User: The target is small ribosomal subunit protein bS6 from Clostridia: MRNYEVVFVIRPDLEAEATTAVVEKFTQLITDQGGQVTRVDQWGKKRMAYEVRKYREGYYVLVEFKGTPAVAQELERVLKISDDVIRYLITRLEEEAS

The starting minibinder is: QFDESDFEEIATSDDETFNREYNRPDAKVDGYTDMMGIAIKAKGIDYVLPLFADGDNPRILAYNLKSKKLFQYKGEATASVWMELAKEQ

A model of the two together, with the target as the first chain:
């Protein structure tokens, strides 16, 4: 079990209910794969550094979770193919120094 | 809240080099080893803040679009910290 963070950026032209559904889809996916969601932080709409898929802004979400590498791999696979997610990044945190 | 003093200056660059090396906008790249940038304005100055997810050692940079100086965050570089740094002030 490792600590992970995922940031994903949802297309900004979805209504609030659809945006919430996307967030819940991915938090549920983590849980379904045996991971443990420890934090969900919905940042909201922010200006991106560059245009991505013709968008200049996106809806930023941070999810912290514990899981195996397999959980992170499945999360990445589904994020990559989701039409509603325009960018994502999964980080695996270092184990704490003693 | 972003403060340039929390960062260590590591280089002077230019926009082309910075974007090629540290701020890749192409979302088709493999996400595990990718980076993600966010644009902010702090004290009237525009910055781009890349978050790297290169293996087990994430890094946060800041690129000052006026001075062309590149900085690295001195503290613990997590996505949570990166999002807090990117809060508008």
């Amino acid at each position: 079990m490792r600590n992970y963070e995922v940031v994903f950026v949802i297309r900004p032209d979805l209504e609030a209910e659809a945006t919430t559904a996307v967030v819940e889809k991915f938090t549920q996916l983590i849980t379904d794969q045996g991971g443990q969601v420890t934090r969900v932080d919905q940042w909201g709409k922010k200006r991106m550094a560059y245009e991505v898929r013709k968008y200049r802004e996106g809806y930023y979400v941070l999810v912290e979770f514990k899981g195996t590498p397999a959980v992170a791999q499945e999360l990445e696979r589904v994020l990559k193919i989701s039409d509603d997610v325009i960018r994502y990044l999964i980080t695996r945190l270092e184990e704490e120094a003693s | 809240q972003f403060d340039e003093s929390d960062f260590e200056e590591i280089a002077t660059s230019d926009d082309e080099t910075f974007n090629r090396e540290y701020n890749r906008p192409d979302a088709k790249v493999d996400g595990y080893t990718d980076m993600m940038g966010i644009a902010i304005k702090a004290k009237g100055i525009d910055y781009v803040l890349p978050l790297f997810a290169d293996g087990d050692n994430p890094r946060i940079l800041a690129y000052n679009l006026k001075s062309k100086k590149l900085f690295q965050y001195k503290g613990e570089a997590t996505a949570s910290v990166w999002m807090e740094l990117a809060k508008e002030q």

How does it sit on the target?

Model: All structures and binding effects here are computed predictions, not measurements. The binder lies across the target's β-sheet. Its Met36 nestles among target Val7, Val9, Arg87, Tyr88 and Leu89, its Ile38 rests against target Lys46 and Tyr60, and its Ala39 pairs backbones with target Arg47. Binder Met83 and Lys87 cover target Trp43, while binder Asn23 and Pro25 meet a target loop at Tyr50.

User: With glycine in place of Asn23, does the variant bind more tightly than the start?

Model: No, it is predicted to bind less tightly. Asn23 leans on target Tyr50, which glycine hardly reaches. Losing the side chain probably removes support for that ring and loosens the binder's loop. The start remains the incumbent, the best design so far.

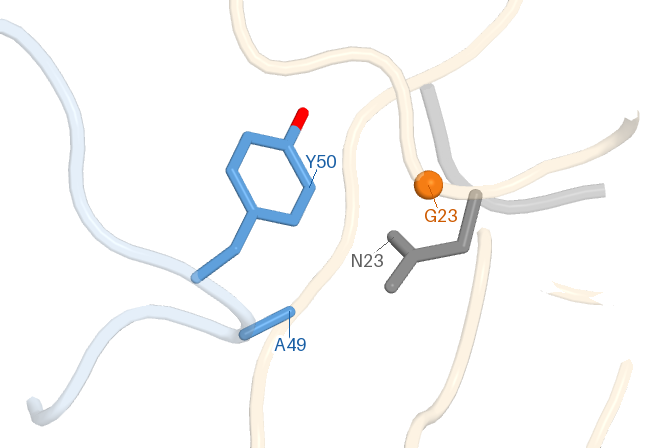
Glycine in place of Asn23 near target Ala49 and Tyr50, with the old residue gray, the new orange and the target's blue. Here and below, any dashes link polar atoms that lie close in one sampled model; the text follows the consensus of the predictions, so the two can differ.

User: Judge leucine in place of Ile38 with valine in place of Leu51: does binding drop?

Model: Yes, predicted binding drops. Leu38 keeps target Tyr60 but trades target Lys46 for Trp43, and the shorter Val51 nearly loses target Leu89. Either mutation could be responsible.

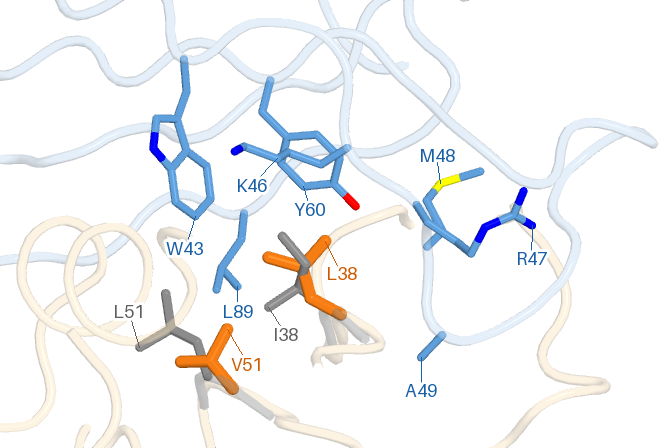
Leucine in place of Ile38 and valine in place of Leu51, with target Trp43, Lys46, Tyr60 and Leu89.

User: True or false: aspartate in place of Ser5 with glutamate in place of Pro50 would favor binding.

Model: True, as modelled, and this becomes the incumbent. Contacts explain little: position 5 has no stable partner before or after, and Glu50 only grazes target Ala49 and Tyr50. Removing proline may steady the binder's strand, but neither mutation is tried alone.

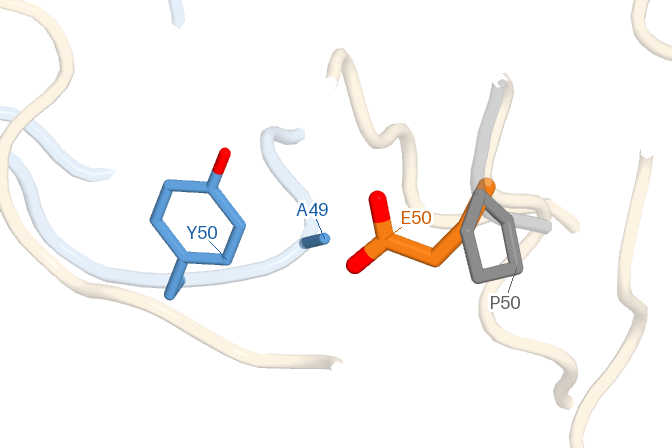
Glutamate in place of Pro50, with target Ala49 and Tyr50.

User: Is phenylalanine in place of Pro58 an upgrade?

Model: No, more of a predicted sidegrade, so it is not kept. The ring reaches target Thr91, which proline did not, and polar links form elsewhere, including a salt bridge from binder Asp26 to target Arg87. However, binder Met36 loses target Leu89, and binder Gly37 and Ile38 lose target Tyr60, so the changes may cancel.

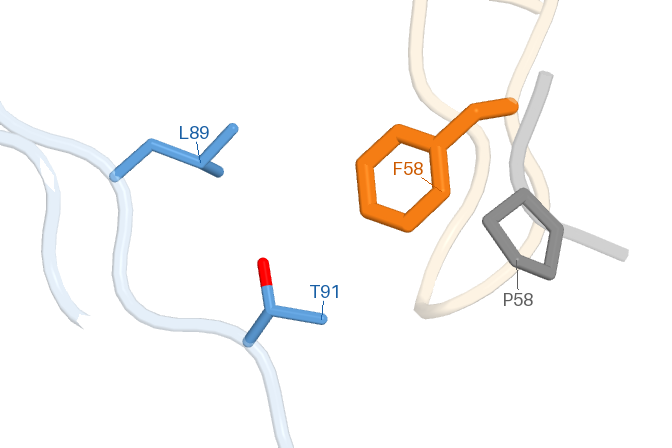
Phenylalanine in place of Pro58, with target Leu89 and Thr91.

User: Does phenylalanine in place of Glu76 tighten binding?

Model: No, it is expected to loosen it. Glu76 has no lasting target contact, and phenylalanine merely brushes target Glu94, probably leaving a greasy ring exposed. Binder Ser80 also switches its hydrogen bond from target Glu5 to Arg39.

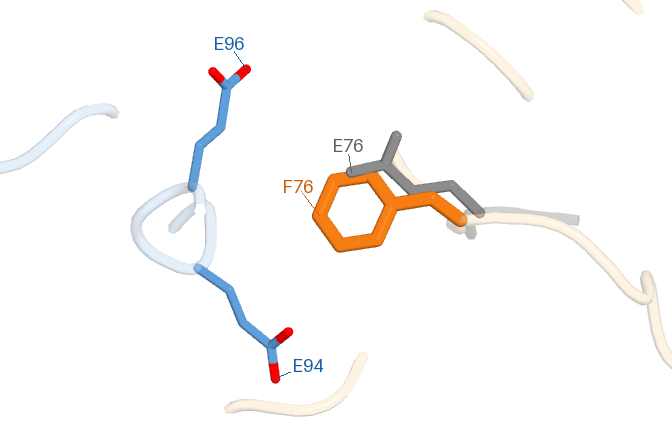
Phenylalanine in place of Glu76, with target Glu94 and Glu96.

User: Take leucine in place of both Asp30 and Ile38: does binding drop?

Model: Yes, computed binding drops. Asp30's salt bridge to target Lys80 disappears, Leu38 lets go of target Lys46, and binder Ala39 loses its backbone pairing with target Arg47. Both mutations plausibly cost something.

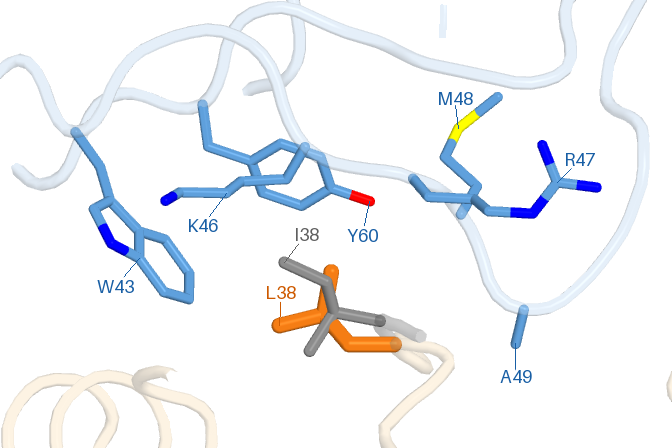
Leucine in place of Ile38, with target Trp43, Lys46, Arg47 and Tyr60.

User: True or false: threonine in place of Val48 would favor binding.

Model: False; predicted binding is about the same, and the incumbent stays. Both side chains sit against target Ala49, and their similar branched shapes may explain the tolerance.

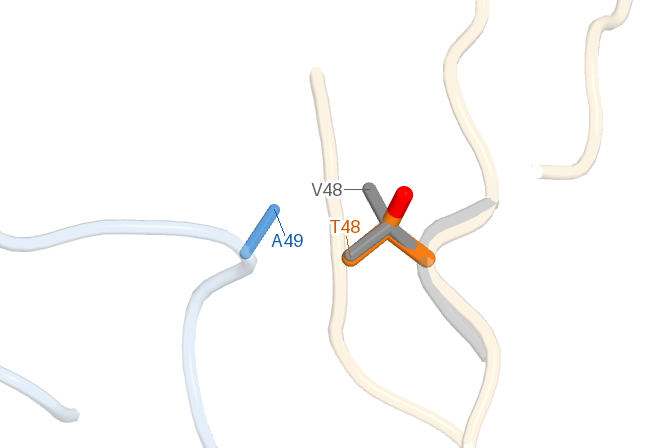
Threonine in place of Val48, with target Ala49.

User: Is tyrosine in place of Met36 an upgrade?

Model: No, a large predicted downgrade. Flexible methionine fits the patch around target Val7, Val9 and Tyr88, whereas tyrosine leaves it for target Val52. Binder Met35 also loses its backbone hydrogen bond to target Arg87. The rigid ring apparently cannot fit where methionine does.

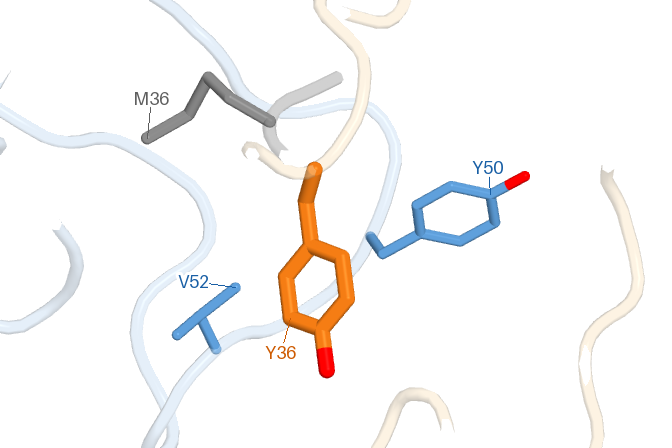
Tyrosine in place of Met36, with target Tyr50 and Val52 and the old binder laid onto the new pose.

User: With valine in place of Ala86 and arginine in place of Lys87, is binding tighter?

Model: No, it is modelled as far weaker. Valine touches target Trp43 as alanine did. Arginine keeps lysine's salt bridge to target Asp41 and its proximity to the like-charged target Arg39, but comes off Trp43. Extra bulk may disturb the fit around that ring, though the mutations' shares are unclear.

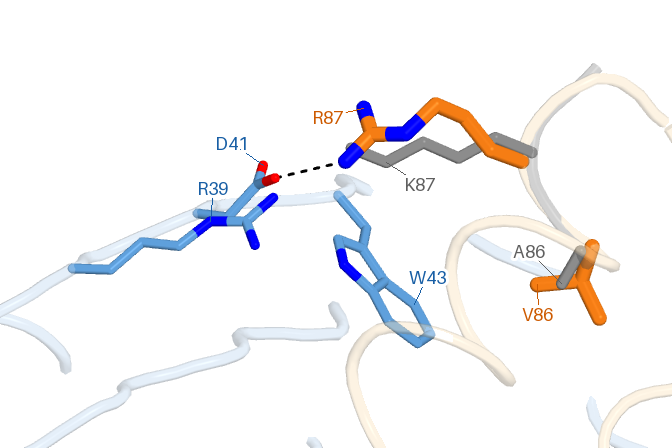
Valine in place of Ala86 and arginine in place of Lys87, with target Arg39, Asp41 and Trp43.

User: Judge proline in place of Asp34 with arginine in place of Lys87: does binding drop?

Model: Yes, it is predicted to drop, though the contacts do not show why. Position 34 still skims target Leu89, and arginine here keeps all of lysine's partners. Proline, lacking a backbone NH, may suit the strand poorly, but arginine could also contribute.

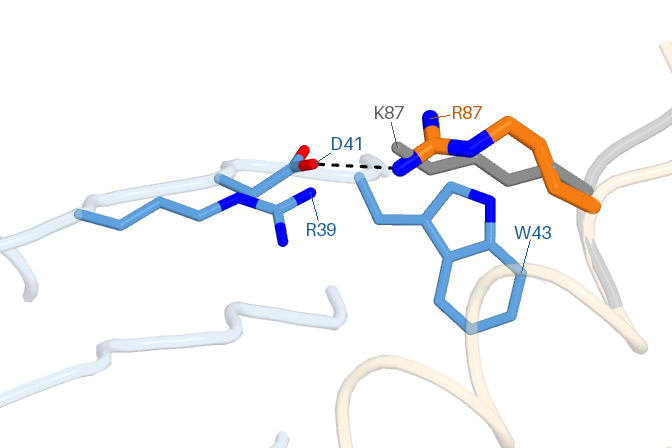
Arginine in place of Lys87, with target Arg39, Asp41 and Trp43.

User: True or false: leucine in place of Ile38, alone, would favor binding.

Model: False; it is computed to disfavor binding. Leucine retains target Trp43 and Tyr60 but loses Lys46. Next door, binder Gly37 loses its hydrogen bond to target Tyr60, and binder Ala39 its packing against target Arg47. The two side chains are isomers, so shape seems to matter: isoleucine branches nearer the backbone, which suits strands.

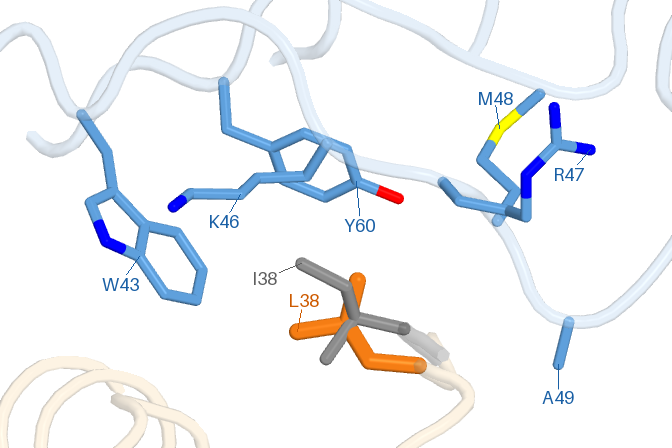
Leucine in place of Ile38, with target Trp43, Lys46, Arg47 and Tyr60.

User: Is asparagine in place of Asp34 with phenylalanine in place of Pro58 an upgrade?

Model: Yes, a predicted upgrade, and both enter the incumbent. Where Asp34 only skimmed target Leu89, Asn34 lies against target Tyr50 and hydrogen-bonds to it, while its backbone bonds to target Arg87. Phe58 meets target Thr91, binder Asn23 bonds to target Ala49's backbone, and binder Asp26 pairs with target Arg87. Those last contacts also arose with Phe58 alone, without benefit, so asparagine appears to make the difference, possibly with the ring's help. A neutral amide may be easier to bury against tyrosine than a carboxylate.

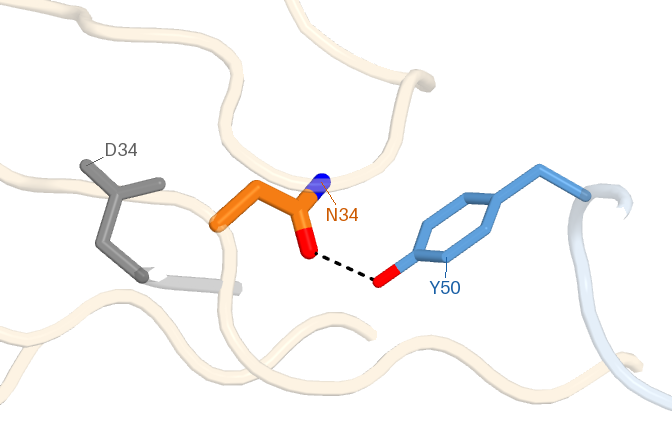
Asparagine in place of Asp34, with target Tyr50 and the old binder laid onto the new pose.

User: On this incumbent, does threonine in place of Val48 give tighter binding?

Model: Yes, tighter in the prediction, and it is carried forward. Position 48 still rests on target Ala49, so its own contact does not explain the gain. Elsewhere, binder Asn23, Ala79 and Met83 gain packing against target Tyr50, Thr91 and Glu5 respectively, although some other helix contacts lapse. The same mutation was neutral earlier, so its effect seems to depend on its surroundings.

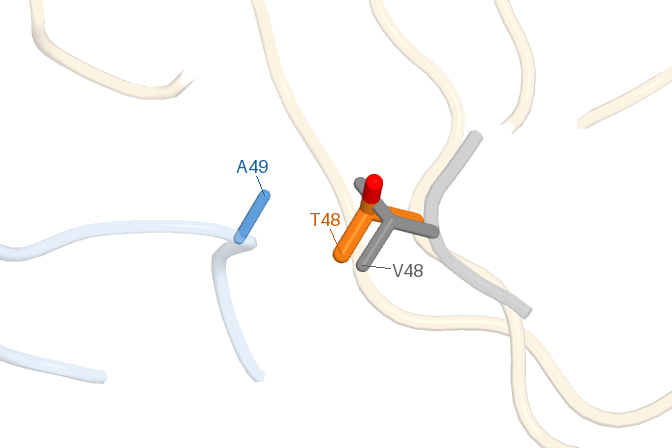
Threonine in place of Val48, with target Ala49.

User: Judge leucine in place of Ala11: does binding drop?

Model: No, modelled binding holds steady, and alanine stays. Neither residue engages the target, so the added hydrophobic surface presumably goes unused.

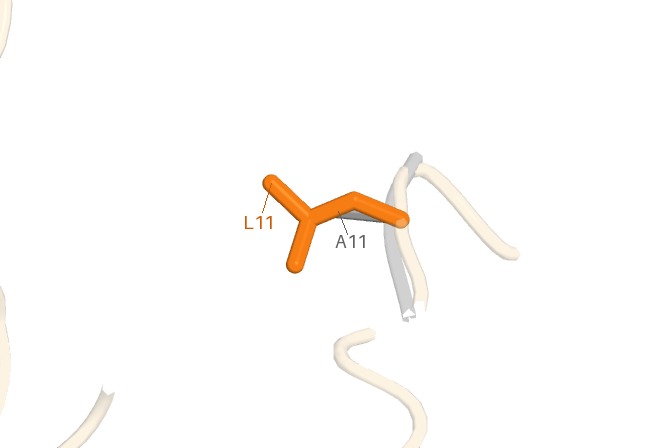
Leucine in place of Ala11, with no target residue close enough to draw.

User: True or false: arginine in place of Asn57 would favor binding.

Model: False; binding is expected to be essentially unaffected, and the incumbent stands. Despite its reach and charge, arginine finds no consistent target partner, just as asparagine found none.

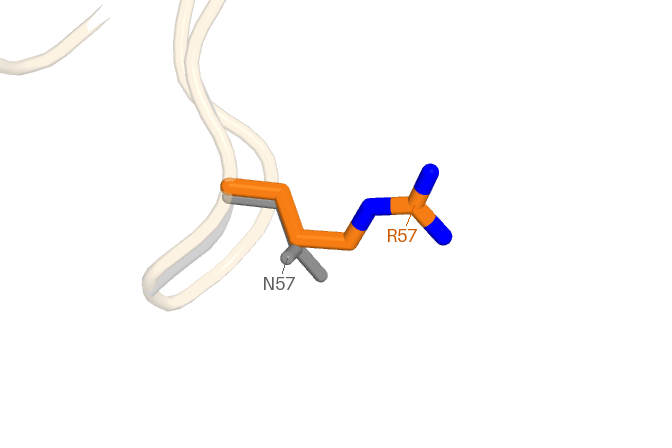
Arginine in place of Asn57, with no target residue close enough to draw.

User: Is methionine in place of Asn23 with tyrosine in place of Lys87 an upgrade?

Model: No, a steep predicted downgrade. Met23 gives up the hydrogen bond and packing with target Ala49 and scarcely reaches target Tyr50. Tyr87 still covers target Trp43 but cannot form the salt bridge to target Asp41. Each mutation removes a polar anchor, and either loss might dominate.

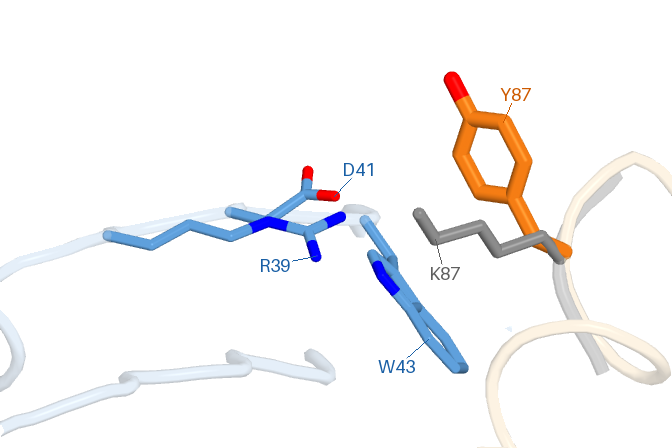
Tyrosine in place of Lys87, with target Arg39, Asp41 and Trp43.

User: With aspartate in place of Met36 and leucine in place of Thr48, does the variant bind more tightly?

Model: No, far less tightly, as computed. Asp36 abandons target Val7, Val9, Arg87 and Tyr88, hydrogen-bonding to target Tyr50 and Tyr60 instead. Leu48 keeps the contact with target Ala49. Uncovering the hydrophobic patch is a plausible cause, but leucine's part cannot be separated.

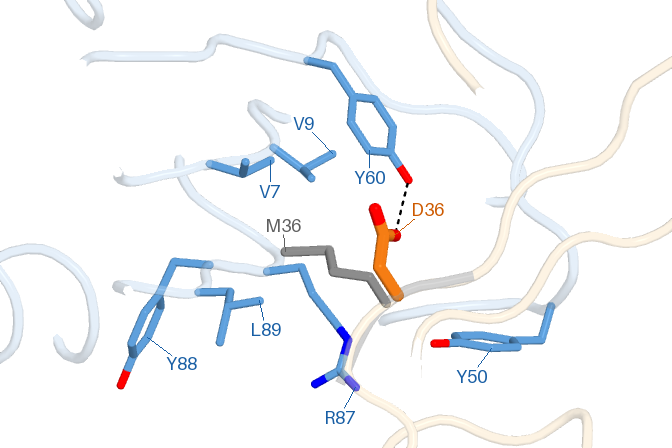
Aspartate in place of Met36, with target Val7, Val9, Tyr50, Tyr60, Arg87 and Tyr88.

User: Judge glutamine in place of Asp26 with valine in place of Ile38: does binding drop?

Model: Yes, predicted binding drops. Gln26 reduces the salt bridge with target Arg87 to a hydrogen bond, and Val38 exchanges target Lys46 for Trp43. Valine branches like isoleucine yet misses Lys46 as leucine does, suggesting that this contact needs both length and shape. Either mutation could explain the decline.

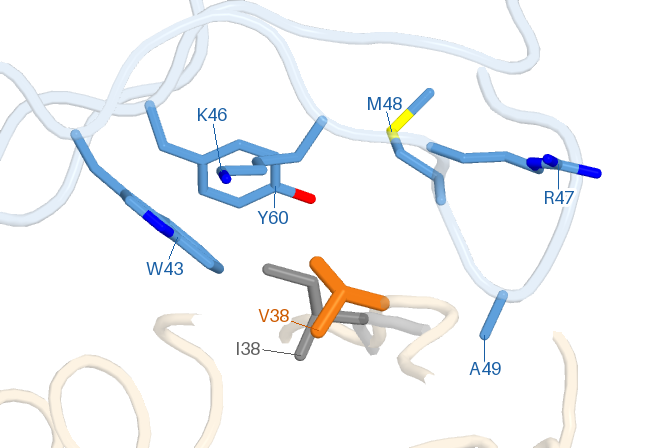
Valine in place of Ile38, with target Trp43, Lys46 and Tyr60.

User: Which design comes out best?

Model: The incumbent carrying Asp5, Asn34, Thr48, Glu50 and Phe58. It is predicted to bind far better than the start, with a confidently modelled interface.

Its sequence is: QFDEDDFEEIATSDDETFNREYNRPDAKVDGYTNMMGIAIKAKGIDYTLELFADGDNFRILAYNLKSKKLFQYKGEATASVWMELAKEQ

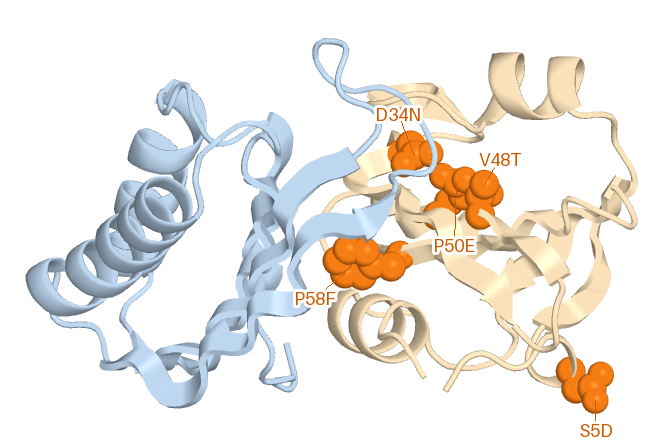
The final complex, with the target pale blue, the binder pale orange and side chains that differ from the start as orange spheres.

User: What does this target want from a binder?

Model: The predictions favor a binder strand whose Gly37 and Ala39 pair backbones with target Ala49 and Arg47. On that strand, they favor flexible, hydrophobic methionine at 36 over target Val7 and Val9, isoleucine at 38 against target Lys46 and Tyr60, and a neutral amide at 34 beside target Tyr50.

Around it, the favored design has polar anchors: binder Asn23 to target Ala49, binder Asp26 to target Arg87, and binder Lys87 to target Asp41. Binder Trp82, Met83 and the small Ala86 surround target Trp43. Threonine at 48 helps in the design carrying Asn34 and Phe58.

The predictions argue against tyrosine at 36, leucine at 38, glycine at 23 and phenylalanine at 76. Aspartate at 36, proline at 34, valine at 38 or 86 and replacements for Lys87 also look unpromising, although they appear only alongside other mutations.